Designing a minibinder for a SnoaL-like domain

The target is a SnoaL-like domain-containing protein from Marasmiaceae.

Target sequence: MSSLTDWAQSNLDKLFEHSGEPEDQFQTQFTTTFSPDAQILLNHQSVSLDEYKKRISETLATASSKVEWKDVLEDTEAGIVAGFLVITRTMKFRIRAAPAQNYTYITLSAKIEESDGQRHIVSLVHTSTSKAAPVHIQGIPGGES

Starting binder: SNYDKYDAWVEEDKEDGKQRLKVRNKKTGKIFSAVLDVTKNMSDTEIWNALEKALYEIIKMIKADEEAEAQ

In silico complex, binder last:
């Protein structure tokens, strides 16, 4: 059995980086990852599992996503994996003269339990904010003067 | 791959002055349009959020169009 960290990263990456198709694969991955009774706090507000799923699905519809875990911590005995992630989102349509990328910064803490030999997230705290990629002025090294 | 079939741009509708995100199917020429809720002082992040909202509406239209063609 993989570590809790490996399990959590693998399953969450599959959700956050999902292409949106086929839809039944996303639904299956979500059901594999989360207990049906999972308690979710999204930006410190209690949301249903279905609402959390809907919000992930909506972000996957408009942009492709690449997840980078900046740090991860595990309390093996408590069944907790907590991490800091950056998701780079790239708009699926190329739109001239518009921001093409967004960075979503996520802190999360997942409590994982095992039932019938299978792991599921039973509690998730997910806090996030997003920021469009900054416009960079070309050719000015340092800019100190 | 669906996105290689489409062009996307922003234009101002001269009749109502509103900005719109437009997406054209390159093969059929069909254009999908959604209001883009932007003002001139918005940050890049605010513009991204407005684009995401408009694009989500357009993707719903595209999916409905593709389902109708499959019938």
């Amino acid at each position: 059995m993989s570590s809790l960290t490996d399990w959590a990263q693998s399953n969450l990456d599959k959700l956050f980086e999902h292409s949106g198709e086929p839809e039944d694969q996303f639904q299956t991955q979500f059901t594999t990852t989360f207990s049906p009774d999972a308690q979710i706090l999204l930006n410190h507000q209690s949301v249903s599992l279905d609402e959390y799923k809907k919000r992930i699905s909506e972000t996957l519809a408009t942009a492709s996503s690449k997840v980078e875990w900046k740090d991860v911590l595990e309390d093996t005995e408590a069944g907790i994996v907590a991490g800091f992630l950056v998701i780079t989102r790239t708009m699926k349509f190329r739109i001239r003269a518009a921001p093409a990328q967004n960075y979503t910064y996520i802190t999360l803490s997942a409590k994982i339990e095992e039932s019938d030999g299978q792991r599921h997230i039973v509690s998730l705290v997910h806090t996030s904010t997003s920021k469009a990629a900054p416009v960079h002025i070309q050719g000015i090294p340092g800019g100190e003067s | 791959s669906n996105y290689d079939k489409y062009d996307a741009w922003v234009e101002e509708d001269k009749e109502d002055g509103k900005q719109r995100l437009k997406v054209r199917n390159k093969k059929t020429g069909k254009i999908f349009s959604a209001v883009l809720d932007v003002t001139k002082n918005m940050s890049d992040t605010e513009i991204w959020n407005a684009l995401e909202k408009a694009l989500y509406e357009i993707i719903k239209m595209i999916k409905a169009d593709e389902e109708a063609e499959a019938q």

Every structure and binding effect here is a computer prediction, not a measurement.

Q: The binder's Tyr3 touches target Lys92 and Phe93, and its helix residues Asp44, Leu55 and Ile59 together cover target Pro99, Thr62, Met91 and Phe93. Do p.Tyr3Asn, p.Asp44Glu, p.Leu55Trp and p.Ile59Val strengthen binding?

A: No, predicted binding gets much weaker, and no reliable complex emerges. Three neighbours of target Phe93 change at once, possibly spoiling the fit around its ring.

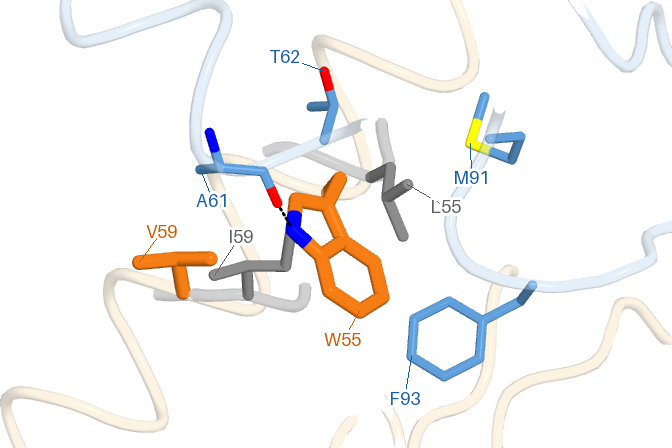
The p.Leu55Trp and p.Ile59Val mutations near target Thr62, Met91 and Phe93, with old side chains gray, new ones orange and target residues blue. These views use one predicted model apiece and draw its polar contacts as dashes; some don't hold up in repeat predictions, and the text doesn't count them.

Q: Binder Val10, in the first strand, grazes target Ile95, while Asp44 meets target Pro99. Should p.Val10Phe and p.Asp44Ile go into affinity maturation?

A: Optional; predicted binding seems unaffected, and the starting design stays. Phe10 reaches target Ile95, Ala98 and Ile140, and Ile44 adds target Ala132, Val135 and Ile137. Extra nonpolar contact evidently guarantees no gain.

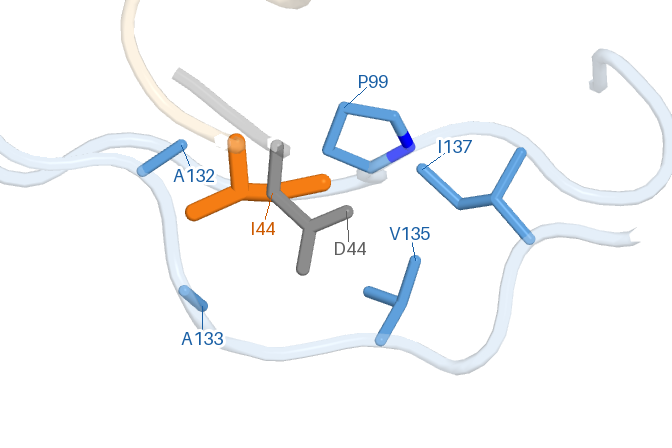
The p.Asp44Ile mutation near target Pro99, Ala132, Val135 and Ile137.

Q: Binder loop residue Met42 has no lasting target contact, and helix residue Tyr56 lies against target Glu58, Ala61 and Thr62. Would p.Met42Ala and p.Tyr56Leu raise or lower binding?

A: Raise it, the prediction suggests, making this the best design so far. Ala42 remains unengaged, Leu56 keeps target Glu58 and Thr62, and binder Leu51 gains target Met91. A smaller residue at 56 may seat the helix better, though either mutation could be responsible.

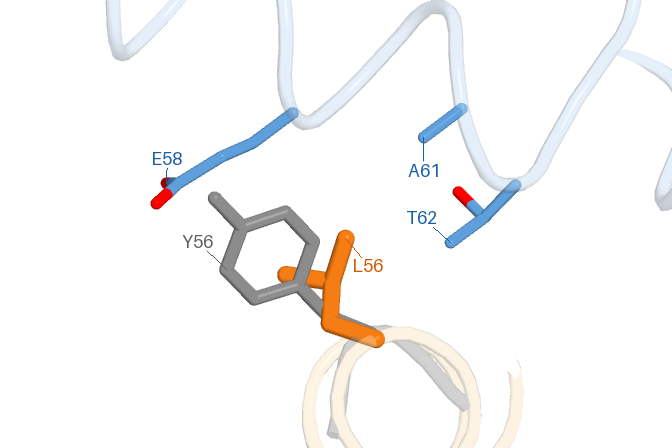
The p.Tyr56Leu mutation near target Glu58, Ala61 and Thr62.

Q: On the binder's helix, Ile47 rests on target Pro99 and Glu52 on target Thr62. Do p.Ile47Tyr and p.Glu52Gln strengthen binding?

A: No, predicted binding weakens sharply. Tyr47 adds target Ala98 and Gln52 hydrogen-bonds to target Thr62, but binder Trp48 loses target Ala63 and Ile59 loses target Thr62. The bulky tyrosine may displace the helix.

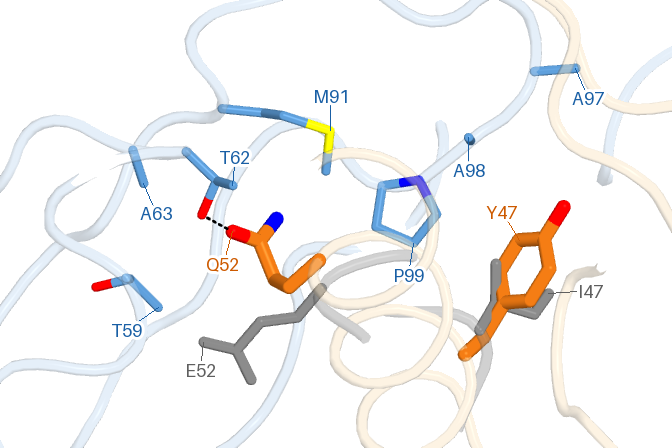
The p.Glu52Gln and p.Ile47Tyr mutations near target Thr62, Ala98 and Pro99.

Q: Binder Leu21, in the second strand, touches target Ile95, and Ile59 touches target Ala61, Thr62 and Phe93. Should p.Leu21Tyr and p.Ile59Leu go forward?

A: No; they seem to undermine predicted binding. Tyr21 keeps its contact and hydrogen-bonds to the backbone of target Phe93, but Leu59 loses target Thr62. Isoleucine's branching may fit this spot better than leucine's.

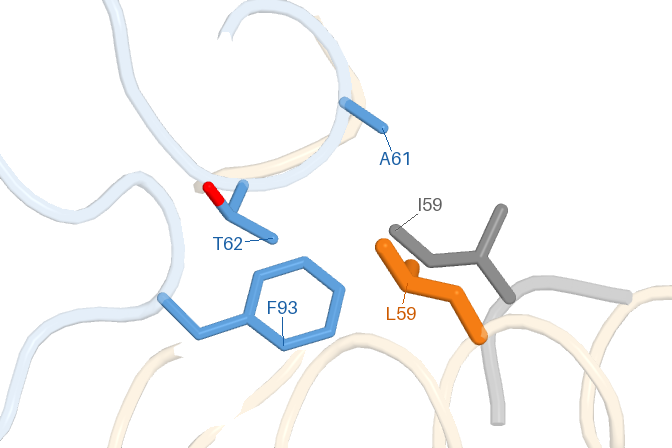
The p.Ile59Leu mutation near target Ala61, Thr62 and Phe93.

Q: Along the binder's helix, Leu51 meets target Met91 and Ile95, Leu55 meets target Thr62, Met91 and Phe93, and Lys63 brushes target Glu21. Would p.Leu51Ile, p.Leu55Trp and p.Lys63Glu raise or lower binding?

A: Lower it greatly, by prediction. Ile51 keeps both partners and Glu63 has none. Trp55 hydrogen-bonds to the backbone of target Ala61 but loses Met91, while binder Val23 and Ile59 each lose a contact. Tryptophan may be too large here.

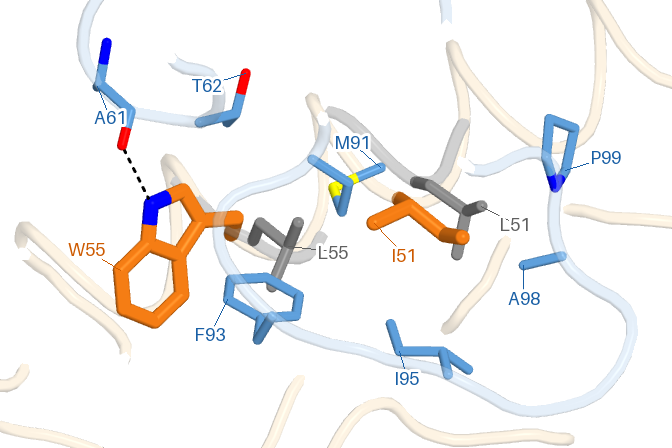
The p.Leu55Trp and p.Leu51Ile mutations near target Ala61, Met91, Phe93 and Ile95.

Q: Binder loop residue Tyr3 covers target Lys92 and Phe93, and helix residue Thr45 hydrogen-bonds to the backbone of target Ala132. Do p.Tyr3Ala and p.Thr45Phe strengthen binding?

A: No, modelled binding gets far weaker. Ala3 only skims target Lys92. Phe45 leans on target Ser130 and Lys131 but has no hydroxyl for the hydrogen bond. Either loss could explain the drop.

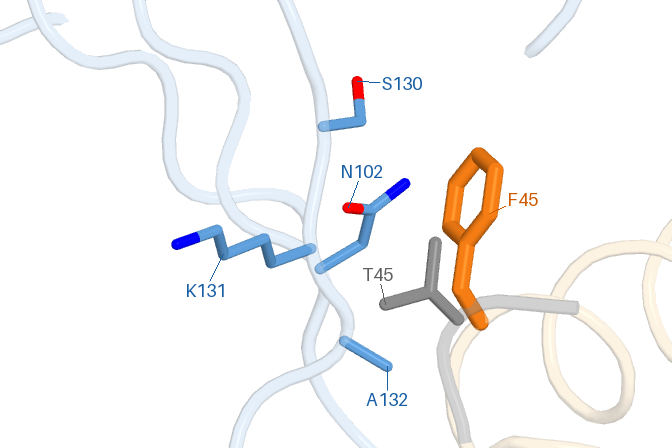
The p.Thr45Phe mutation near target Ser130, Lys131 and Ala132.

Q: Binder Tyr3 and first-strand Ala8 both touch target Phe93, and Tyr3 also meets target Lys92. Should p.Tyr3Phe and p.Ala8Tyr go into affinity maturation?

A: No; they are expected to weaken binding. Tyr8 contacts target Phe93, but binder Phe3, Tyr6 and Val23 all lose it. The added ring may crowd out its neighbours.

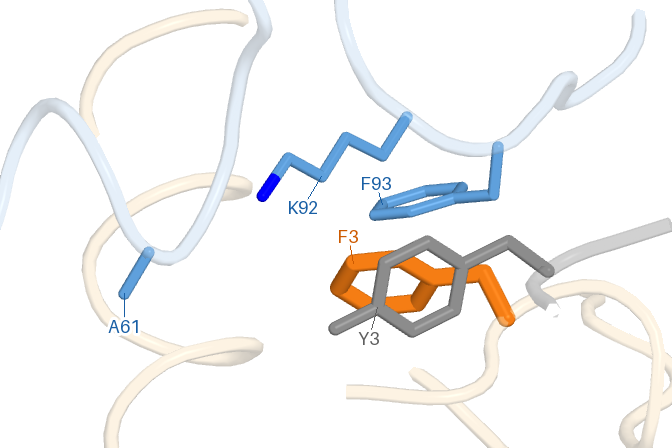
The p.Tyr3Phe mutation near target Lys92 and Phe93.

Q: Binder Val23, in the second strand, touches target Phe93, Asp44 touches target Pro99, and Leu56 touches target Glu58 and Thr62. Would p.Val23Leu, p.Asp44Thr and p.Leu56Ile raise or lower binding?

A: Lower it steeply, the prediction says. Thr44 shifts to target Ala132, and Ile56 hardly reaches target Thr62. Leu23 keeps target Phe93 but binder Tyr6 loses it, perhaps another sign of crowding.

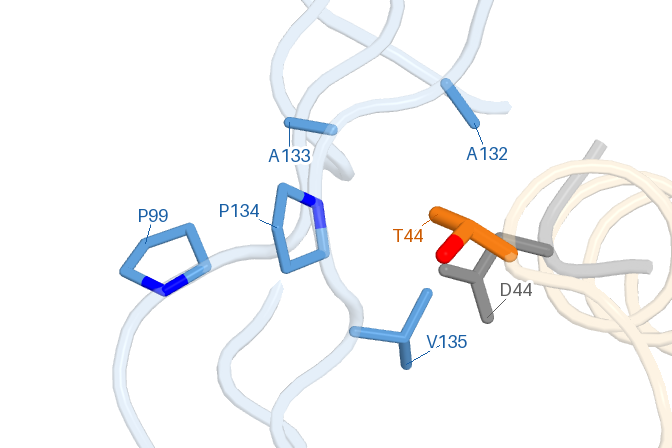
The p.Asp44Thr mutation near target Pro99 and Ala132.

Q: Binder loop residue Lys40 has no regular partner, Asp44 and Ile47 share target Pro99, and Leu55 meets target Thr62, Met91 and Phe93. Do p.Lys40Asp, p.Asp44Ala, p.Ile47Leu and p.Leu55Ala strengthen binding?

A: Yes, predicted binding strengthens, and all four enter the best design so far. Asp40 stays free, Ala44 makes only glancing contacts, Leu47 keeps target Pro99, and Ala55 keeps target Thr62 and Phe93. Binder Trp48 trades target Ala63 and Ala100 for Thr90 and Ala132. Smaller side chains may let the helix settle, but no single mutation can be credited.

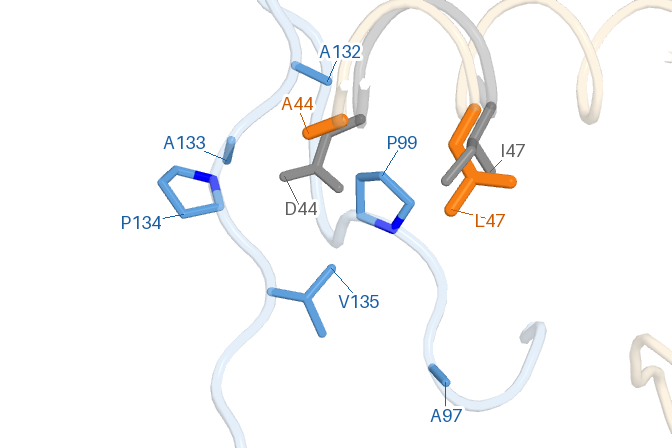
The p.Asp44Ala and p.Ile47Leu mutations near target Pro99, Ala132 and Ala133.

Q: Binder Gln19, in the second strand, and loop residues Val38 and Asn41 make no lasting target contact. Should p.Gln19Trp, p.Val38Ile and p.Asn41Asp go forward?

A: Optional; modelled binding holds level, so they are left out. Trp19 and Ile38 reach target Pro141, while Asp41 stays free. Binder Leu51 loses target Ala98 and Ile58 loses target Phe93, possibly offsetting the new contacts.

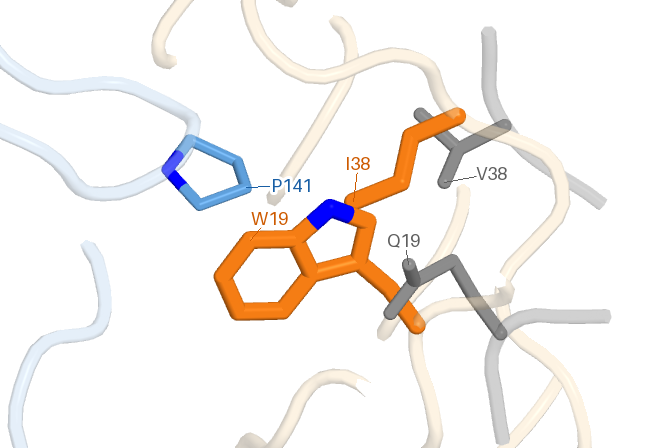
The p.Gln19Trp and p.Val38Ile mutations near target Pro141.

Q: Binder Tyr3, Ala55 and Ile59 all touch target Phe93, the latter two also meeting target Thr62, while first-strand Asp7 has no partner. Would p.Tyr3Arg, p.Asp7Glu, p.Ala55Gly and p.Ile59Phe raise or lower binding?

A: Lower it drastically, by prediction. Glu7 stays free, and the other three all lose target Phe93. Arg3 hydrogen-bonds to the backbone of target Met91 but brings positive charge near target Arg94. Repulsion, lost packing and glycine's tendency to loosen helices could all contribute.

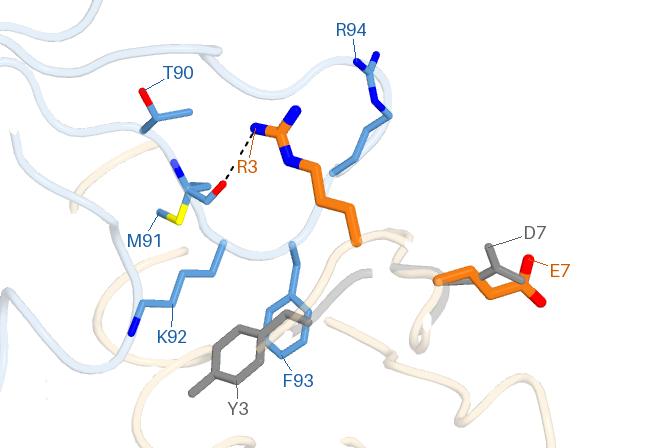
The p.Tyr3Arg and p.Asp7Glu mutations near target Met91, Phe93 and Arg94, with the old binder overlaid on the new pose.

Q: Binder Val23 and Ala55 touch target Phe93, Leu51 touches target Ile95 and Ala98, and Leu56 touches target Glu58 and Thr62. Do p.Val23Phe, p.Leu51Met, p.Ala55Arg and p.Leu56Arg strengthen binding?

A: No, predicted binding falls heavily, with no dependable placement of the binder. A large ring and two long, charged side chains probably overfill a snug, largely nonpolar interface.

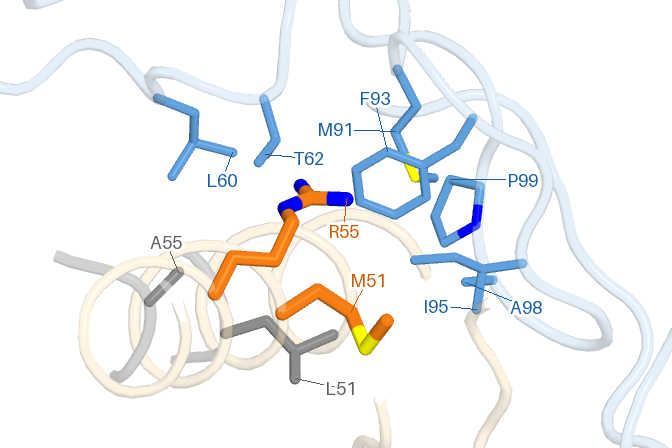
The p.Ala55Arg and p.Leu51Met mutations near target Thr62, Phe93 and Ile95.

Q: Binder Glu12, in the first strand, lacks a regular target partner, as do Gln19 and Asn41. Should p.Glu12Arg, p.Gln19Trp and p.Asn41Asp go into affinity maturation?

A: Optional; predicted binding seems unchanged, and they are set aside. Arg12 and Asp41 remain unengaged. Trp19 again finds target Pro141, which apparently is not enough.

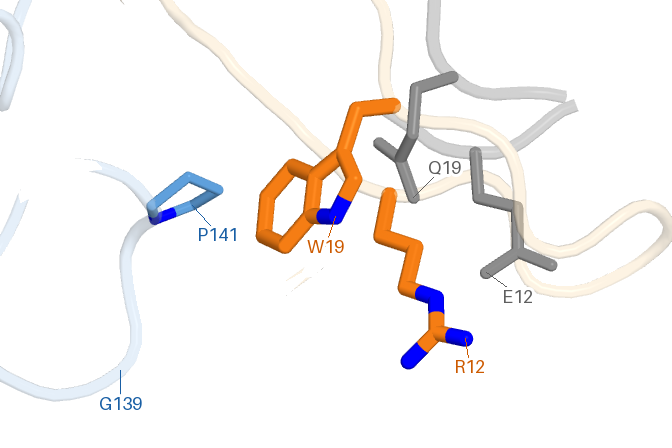
The p.Gln19Trp and p.Glu12Arg mutations, with target Gly139 and Pro141.

Q: Binder Val23 rests on target Phe93, while Gln19 and Asn41 are free. Would p.Gln19Trp, p.Val23Ala and p.Asn41Asp raise or lower binding?

A: Raise it, the prediction indicates, and all three join the best design so far. Ala23 keeps target Phe93, Trp19 covers target Ile140 and Pro141, and Asp41 stays free. Binder Ala8 gains a backbone hydrogen bond with target Arg94, and Trp9 meets target Arg96. The other two mutations brought no gain in earlier combinations, which points to p.Val23Ala, perhaps by letting the binder's strands approach more closely. It may still need their help.

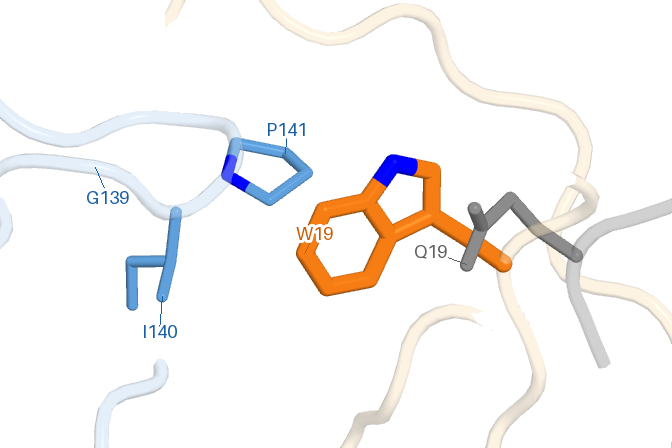
The p.Gln19Trp mutation near target Gly139, Ile140 and Pro141.

Q: Binder Lys30, in the third strand, has no lasting target contact, and Val38 now touches target Pro141. Do p.Lys30Gln and p.Val38Ile strengthen binding?

A: No, predicted binding stays about the same, so neither is kept. Gln30 remains free, and Ile38 simply preserves the proline contact, which valine seems large enough to make.

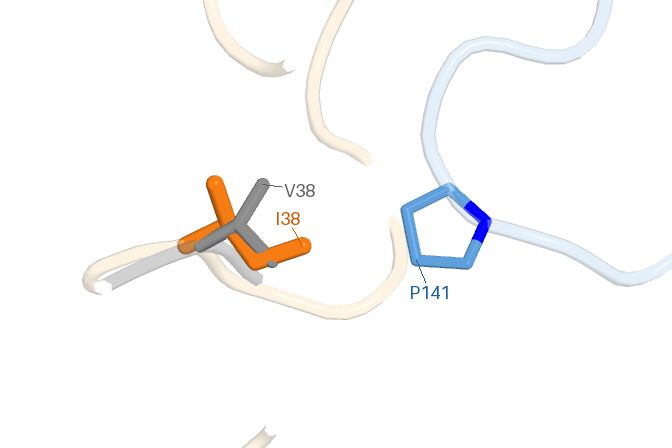
The p.Val38Ile mutation near target Pro141.

Q: Binder Lys5, in a loop, and Asn25, in the second strand, have no regular target partners. Should p.Lys5Glu and p.Asn25Asp go forward?

A: Optional; modelled binding seems unaffected, and neither is adopted. The new negative charges probably lie too far from the target to matter.

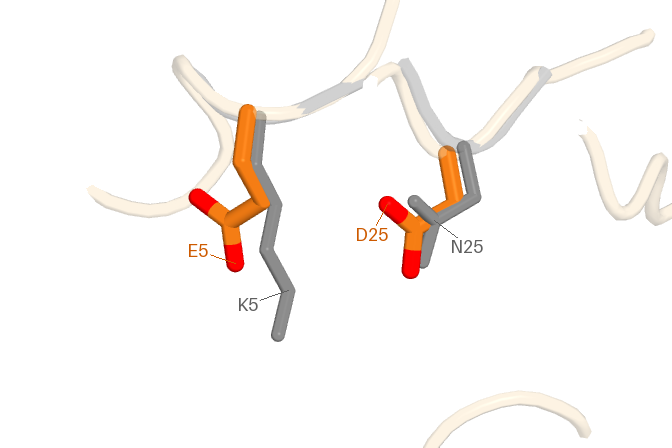
The p.Lys5Glu and p.Asn25Asp mutations, with no target residue close enough to draw.

The best design overall carries p.Gln19Trp, p.Val23Ala, p.Lys40Asp, p.Asn41Asp, p.Met42Ala, p.Asp44Ala, p.Ile47Leu, p.Leu55Ala and p.Tyr56Leu. It is predicted to bind far better than the start, with a confidently modelled interface.

Final binder: SNYDKYDAWVEEDKEDGKWRLKARNKKTGKIFSAVLDVTDDASATELWNALEKAALEIIKMIKADEEAEAQ

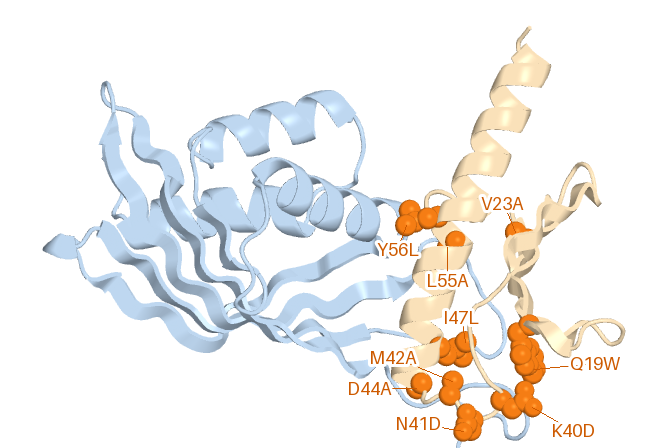
The final complex, with the target pale blue, the binder pale orange and side chains that differ from the start as orange spheres.

The predictions favor a close nonpolar pocket around target Phe93, formed by binder Tyr3, Tyr6, Ala8, Ala23, Ala55, Ile58, Ile59 and Ile62. Alanine suits positions 8, 23 and 55, the first also making backbone hydrogen bonds with target Arg94 and Arg96. Every design that replaces Tyr3 or Ile59 fares worse, though always alongside other mutations.

Elsewhere, they favor leucines at binder positions 21 and 51 against target Ile95, at 47 against target Pro99, and at 56 against target Glu58 and Thr62. Binder Trp48, never varied, spreads across target Arg89 to Met91, Pro99, Gln101 and Asn102, while Thr45 offers a hydroxyl to the backbone of target Ala132. Binder Trp19 covers target Pro141, with no clear benefit by itself.

They disfavor enlarging binder positions 8, 23 and 55, putting positive charge near target Arg94, and giving up packing on target Phe93 or Thr62 for a new hydrogen bond.